The binder covers a patch of loops, helices and short stretches of strand on a pyridoxamine 5'-phosphate oxidase N-terminal domain-containing protein, where hydrophobic side chains lie beside exposed backbone groups. All structures and binding effects described here are computed, and none has been measured.

Target sequence: MPTQPSATRPTTRPTAELDARYSSAQNPRPGAEDVTVTQWTEALRQLDEAEIFWASTVRPDGRLHVTPVIAAWCQGVLYFSTGPGEQKARNLAHDGHCALTTGRNSLTEGLDLVIEGTAAQVTDPAVLERVIEAHETKYGPHITAPEGTFHGMGDLVRKGDVMVFALAPATAYGFGRDDGVYTHTRWSF

Starting binder: SDDNPDDDPETRRHIAGLAATLRQMGDDRAARQTKAALRKMGPAERKRQAKKLLTGAQLVRPAMAG

Modelled complex:
């Protein structure tokens, strides 16, 4: 039995399983597993489109802390950021277990995602530069014009005012709703 | 015209606030470039974009650094 997350698998396709108890795979369909597993490539599309995530971290006393973050998926890992004095940064220095969640708050449509794993601060400059570029490309159009103008994340990271964390996924969940069909998928990395 | 200084007070506040927010993020060049891009837009588009971009910056900054 594995004693740690599959750190060597973040760049590979995870194994998907349907939770038939909570999927709308009813009559007349042949079976829940045959019809309703959400493909990981669809989850990746949703991760790219999602603007705000909620980061759940664990305080030293075990209480949850939940706050919004921006995040970008890059080469099999979900990266997010925070300030070095912030509660989530202190929590992660103590215990790397966390989850990032995103969703539409809608009963009738969307794919809600939970990405669980362990987060560690990124210190490798080559990784930082790729992650900075990914975030600036994803979020820049919301805050600057024209395209390609935003560089403020990189400046803050280099000054030490923003830390970047790498969430290596261990388990992910998708809760899909589409045209009256509910699909609950679990991905194992 | 789109280069006139006839923006209403709300639009001027949005542009100033956006520039200030971008400078707080350490990106003076982005503040100047964004203001220049906004000046090239027609008045209705400039009003819409100034509000949109300020709103985005105010949400992204705390989500990035908070």
């Amino acid at each position: 039995m594995p004693t740690q997350p599959s750190a060597t698998r973040p760049t590979t396709r995870p194994t998907a399983e349907l939770d038939a108890r909570y999927s709308s795979a009813q009559n007349p369909r042949p079976g829940a597993e045959d019809v309703t597993v959400t493909q990981w490539t669809e989850a990746l599309r949703q991760l790219d489109e999602a603007e705000i995530f909620w980061a759940s971290t664990v305080r030293p006393d075990g209480r949850l802390h939940v706050t919004p973050v921006i995040a970008a998926w890059c080469q099999g890992v979900l990266y997010f950021s925070t300030g070095p004095g912030e509660q989530k940064a202190r929590n992660l220095a103590h215990d790397g277990h966390c989850a990032l969640t995103t969703g539409r708050n809608s009963l009738t449509e969307g794919l809600d995602l939970v990405i669980e794993g362990t987060a560690a601060q990124v210190t490798d400059p080559a990784v930082l530069e790729r992650v900075i570029e990914a975030h600036e490309t994803k979020y820049g159009p919301h805050i600057t014009a024209p395209e390609g103008t935003f560089h403020g994340m990189g400046d803050l990271v280099r000054k030490g005012d923003v830390m970047v964390f790498a969430l290596a996924p261990a388990t992910a969940y998708g809760f899909g709703r589409d045209d009256g069909v509910y699909t609950h998928t679990r991905w194992s990395f | 015209s789109d280069d006139n200084p006839d923006d209403d007070p709300e639009t001027r506040r949005h542009i100033a606030g956006l520039a200030a927010t971008l400078r707080q993020m350490g990106d003076d060049r982005a503040a100047r470039q964004t203001k220049a891009a906004l000046r090239k837009m027609g008045p209705a588009e400039r009003k819409r974009q100034a509000k949109k971009l300020l709103t985005g910056a105010q949400l992204v900054r705390p989500a990035m650094a908070g």

The binder is a 66-residue minibinder with three helices. All three meet the target segment from I143 to M153, while the binder's C-terminal end reaches target V69, I70, S81 to G83 and K88. Each design is made from, and compared with, the best one so far, called the reference.

The first design combines G to S at position 56 with A to K at position 65, both in helix 3. Binder G56 only grazes target H142 and I143, and A65 makes a backbone hydrogen bond with target G83. The modelled interface improves, and this becomes the reference. S56 now rests against H142, while K65 keeps the backbone bond and reaches target V162. Elsewhere, binder L22 and M25 gain contact with target I143, and binder L59 with target I52. Binder D27 is no longer near the like charge of target D155, though binder G66 loses its hydrogen bond to target T82. Fuller packing probably helps, but neither substitution can be credited alone.

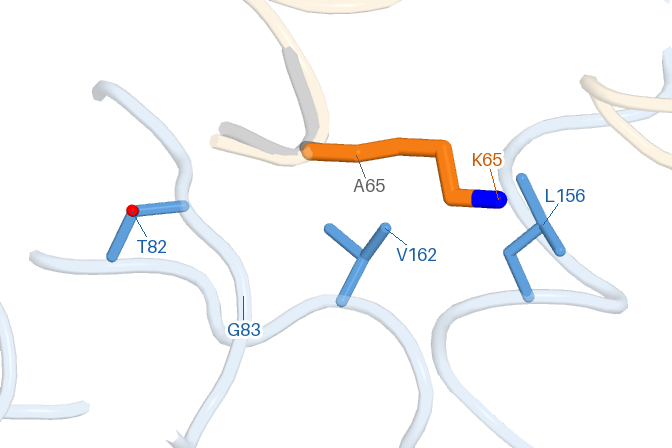
A to K at position 65 near target T82, G83, L156 and V162, with the old side chain gray, the new one orange and target residues blue. Here and below, any dashes link polar atoms that lie close in one sampled model; some don't hold up in repeat predictions, and the text doesn't count them.

Next is L to A at position 18 in helix 1, where the leucine makes only marginal contact with target I143. The substitution is predicted to be very damaging and is dropped. A18 has no stable target contact, and in helix 2, binder A30 and Q33 lose target T149 while T34 loses its packing on target T144. New contacts from binder L22 to target F150 and binder L53 to target A145 do not compensate. The leucine may help position the helices, which would explain losses so far from the substitution.

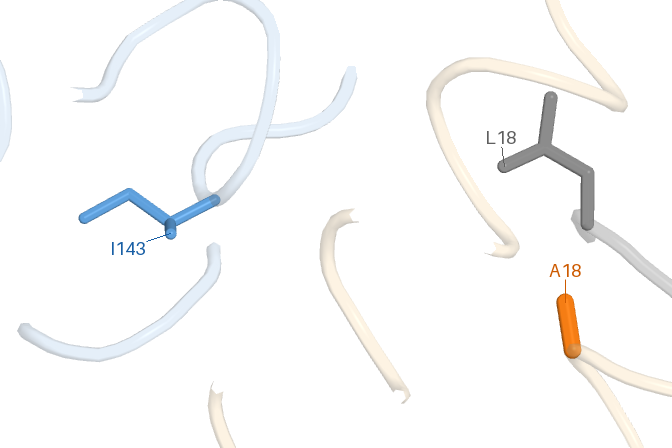
L to A at position 18, with target I143.

M to L at position 25 changes a helix 1 residue that lies against target I143 and F150. Predicted affinity increases, and L25 is carried forward. The leucine keeps F150 but gives up I143, and binder G66 regains its hydrogen bond to target T82. Leucine is less flexible than methionine, so it plausibly covers the aromatic ring at a smaller cost in lost motion.

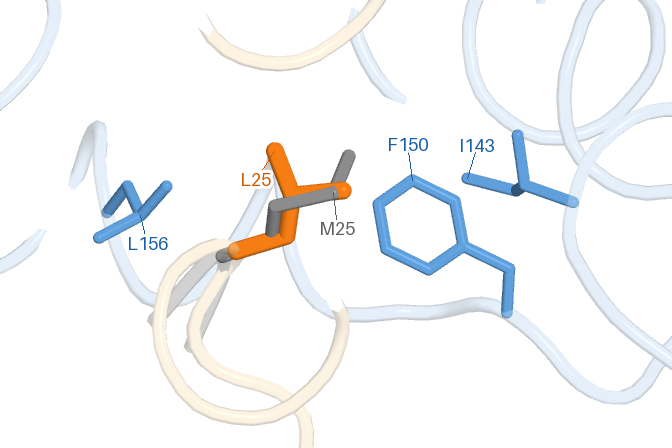
M to L at position 25, with target I143, F150 and L156.

Another design pairs T to V at position 34 with A to L at position 63. Binder T34, in helix 2, touches target T144 and hydrogen bonds to the A145 backbone. Binder A63, in helix 3, sits against target V69 and shares a backbone hydrogen bond with I70. By the model, this design is far less likely to bind, and the reference stands. No reliable bound arrangement emerges. Valine lacks threonine's hydrogen-bonding hydroxyl and leucine may crowd its site, so either could be responsible.

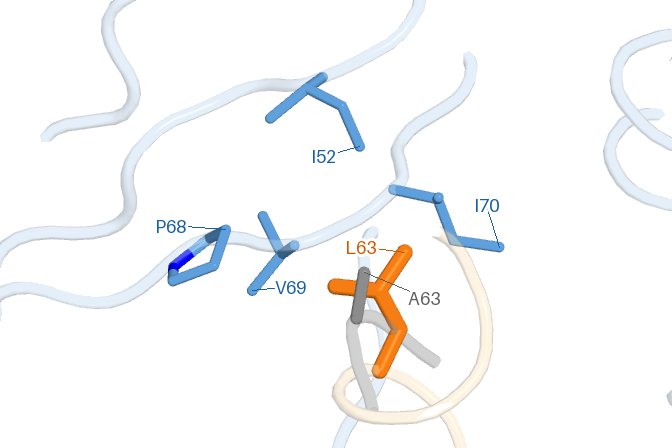
A to L at position 63, laid onto the reference pose beside target I52, P68, V69 and I70.

L to R at position 22 comes together with S to R at position 56. Binder L22, in helix 1, contacts target I143 and T144, and S56 contacts target H142. The pair is computed to be strongly unfavorable and is not kept. The binder's placement becomes uncertain. Burying a charge against I143 is a likely cost, although the effects of the two arginines cannot be separated.

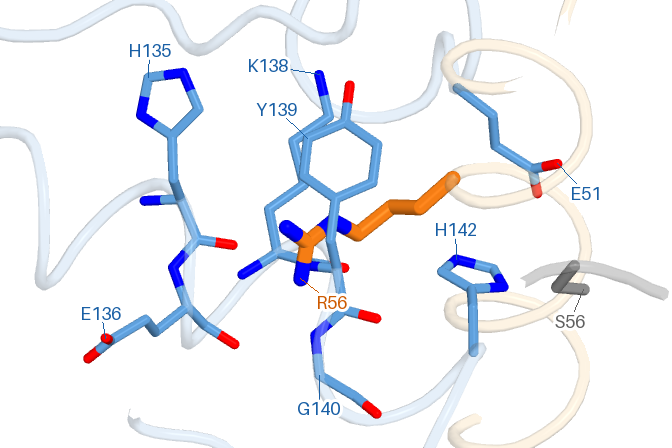
S to R at position 56, overlaid on the reference pose among target residues including E51, E136, K138, Y139 and H142.

A to M at position 63 replaces just the alanine that meets target V69 and the I70 backbone. The modelled interface deteriorates, so alanine stays. Methionine spreads over target I52, P68, V69 and I70, but the backbone hydrogen bond to I70 disappears. Binder K65 also loses the contact with target L156 that it has in the current reference. The larger side chain seems to hold the main chain away from the target, costing more than the extra packing returns.

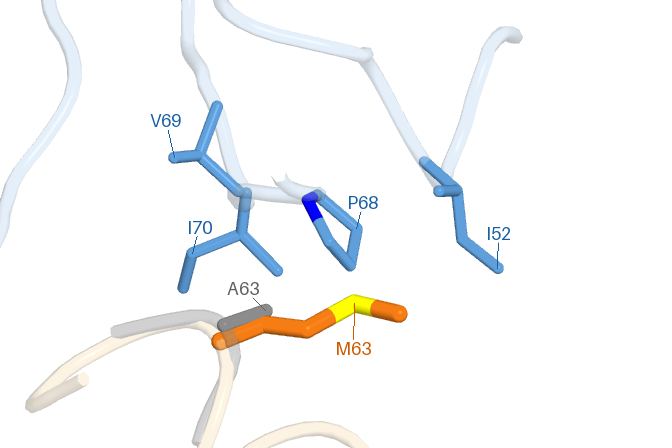
A to M at position 63, with target I52, P68, V69 and I70.

A to G at position 63 removes the methyl group that touches target V69. Predicted affinity decreases sharply, and alanine is again retained. There is no trustworthy pose to inspect, but glycine offers no side chain for packing and tends to loosen helices. Alanine probably suits this site by supporting the helix while letting the backbones approach closely.

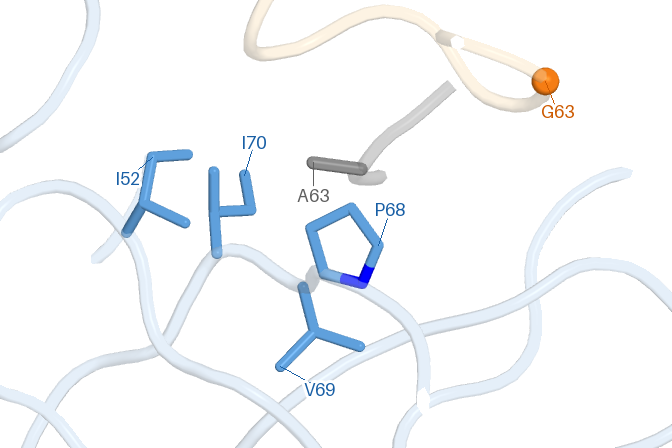
A to G at position 63, placed on the reference pose near target I52, P68, V69 and I70.

K to P at position 65 alters the residue that bonds to the backbone of target G83 and leans on L156. It is predicted to be severely damaging and is discarded. The model cannot place this binder with confidence. Proline has no amide hydrogen to donate and restricts backbone geometry, so it may disrupt the hydrogen bonds along the binder's C-terminal end.

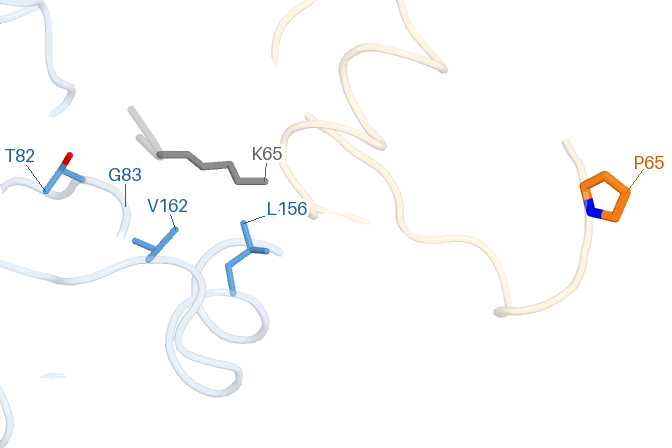
K to P at position 65, laid onto the reference pose with target T82, G83, L156 and V162.

With S to N at position 56, the serine resting on target H142 becomes a somewhat larger polar residue. This is predicted to be tolerated, with essentially no change, and the reference keeps serine. Asparagine maintains the contact and adds a hydrogen bond to the H142 backbone. That bond may simply replace one to water, leaving little net gain.

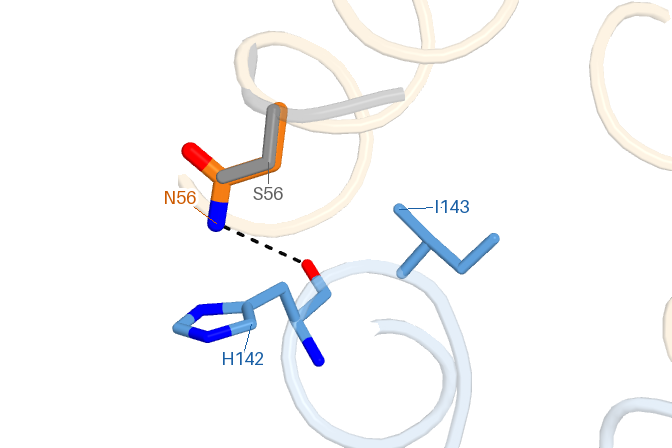
S to N at position 56, with target H142 and I143.

L to W at position 22 puts an aromatic ring where leucine meets target I143 and T144. The design is much less likely to bind, by the model, and L22 remains. Its bound position is unresolved, but tryptophan may be too bulky for the space. Together with the arginine-containing design, this suggests a site suited to a medium-sized hydrophobic residue.

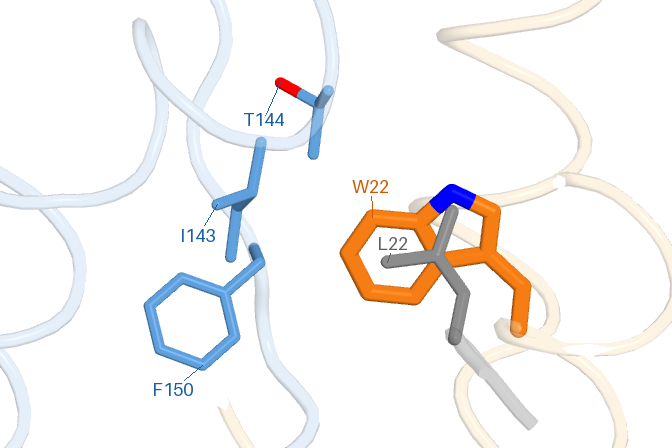
L to W at position 22, with target I143, T144 and F150.

In helix 3, K to I at position 52 changes a lysine that only brushes target H142. The substitution is computed to be highly unfavorable and is left behind. No dependable complex is predicted, and the lysine's slight contact does not explain so large an effect.

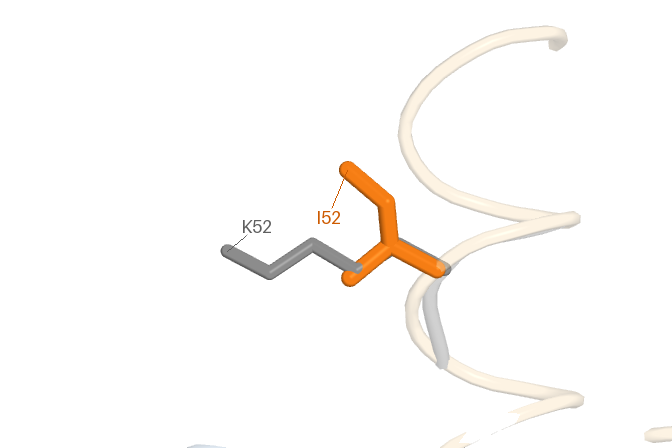
K to I at position 52, overlaid on the reference pose, with no target residue near enough to draw.

Q to H at position 33 is combined with G to K at position 66. Binder Q33, in helix 2, lies against target T149, and the terminal G66 hydrogen bonds through its backbone to target T82 and K88. Predicted affinity decreases greatly, and neither substitution is kept. The model settles on no clear pose. A lysine near target K88 could be repelled or crowded, but the histidine may contribute as well.

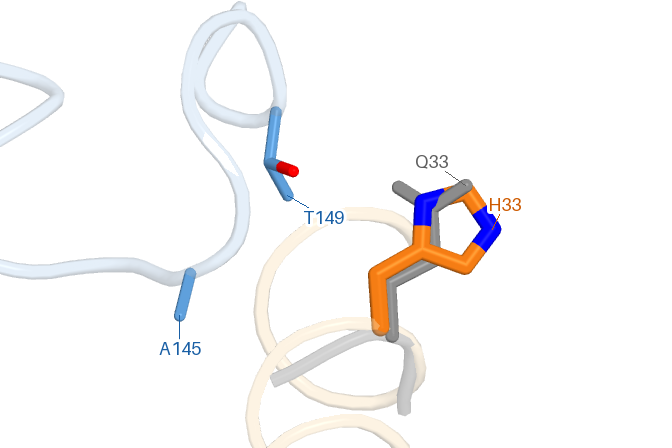
Q to H at position 33, placed on the reference pose beside target A145 and T149.

K to N at position 52 puts a short polar residue in place of the lysine at the fringe of target H142. This is predicted to be very damaging, so lysine stays. Again the placement is unreliable and the contacts offer no explanation. Both isoleucine and asparagine remove a positive charge and favor helices less than lysine does, so K52 may matter through electrostatics or the binder's own fold.

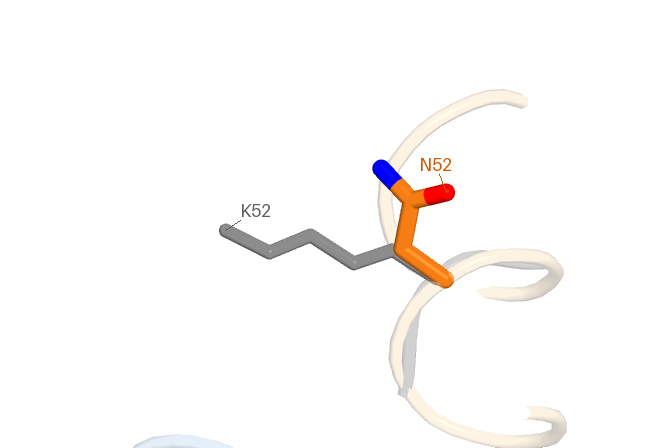
K to N at position 52, laid onto the reference pose, with no target residue within drawing range.

D to H at position 27 is paired with A to M at position 30. Binder D27, in the loop after helix 1, touches target F150 and G152 and hydrogen bonds to the backbone of H151 and G152. Binder A30, in helix 2, sits on target T149. The model makes binding far less likely, and the reference is unchanged. Without a credible pose, the cause remains open: histidine may fail to reproduce the aspartate's hydrogen bonds, methionine may not fit, or both.

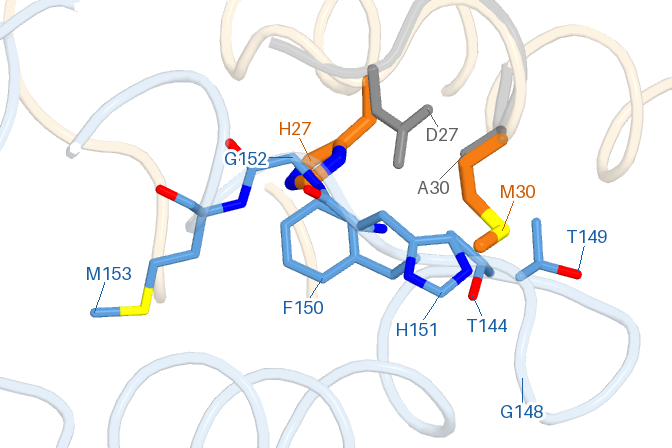
D to H at position 27 and A to M at position 30, overlaid on the reference pose with target T144 and G148 to M153.

K to M at position 65 exchanges the lysine contacting target G83 and L156 for an uncharged chain of similar length. The substitution is predicted to be advantageous and is carried forward. Methionine keeps both the backbone hydrogen bond and the L156 contact, so new contacts do not account for the gain. It probably suits the hydrophobic leucine better because it brings no charge that needs to stay hydrated.

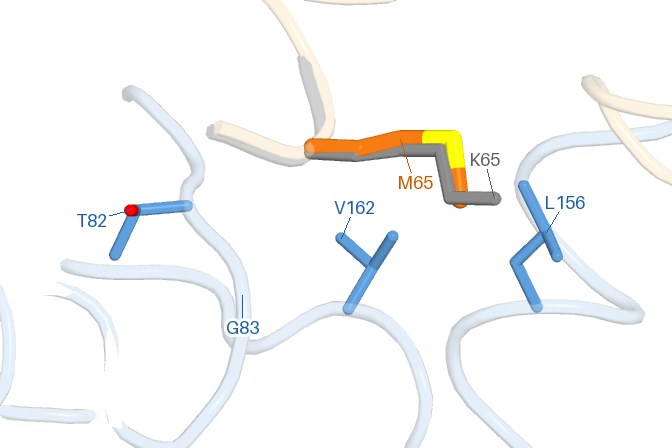
K to M at position 65, with target T82, G83, L156 and V162.

This last design is the best overall, differing from the start by M to L at position 25, G to S at position 56 and A to M at position 65. By the model it is far more likely to bind than the starting binder, and its interface is predicted with confidence.

Final binder: SDDNPDDDPETRRHIAGLAATLRQLGDDRAARQTKAALRKMGPAERKRQAKKLLTSAQLVRPAMMG

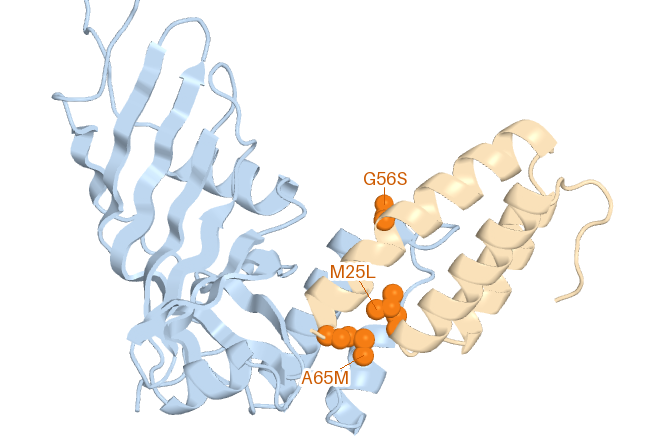
The whole final complex, with the target pale blue, the binder pale orange and the side chains that differ from the start as orange spheres.

For this target, the predictions favor medium-sized hydrophobic side chains over target I143, T144 and F150, supplied by binder L22, L25, L53 and V60 alongside the smaller A57. Binder D27 and T34 add hydrogen bonds to the target backbone, though neither is tested alone. Beside target H142, a small, neutral polar residue suits binder position 56, with serine and asparagine about equal.

At the binder's C-terminal end, the predictions favor a main chain that can hydrogen bond to target I70, S81 to G83 and K88. The best design has alanine at 63, the untested M64 against target I70, F150 and M153, a flexible hydrophobic residue at 65 against target L156, and glycine at 66. The predictions argue against glycine or bulk at binder position 63, proline at 65 and tryptophan at 22. They also favor keeping binder L18 and K52, even though both hardly meet the target.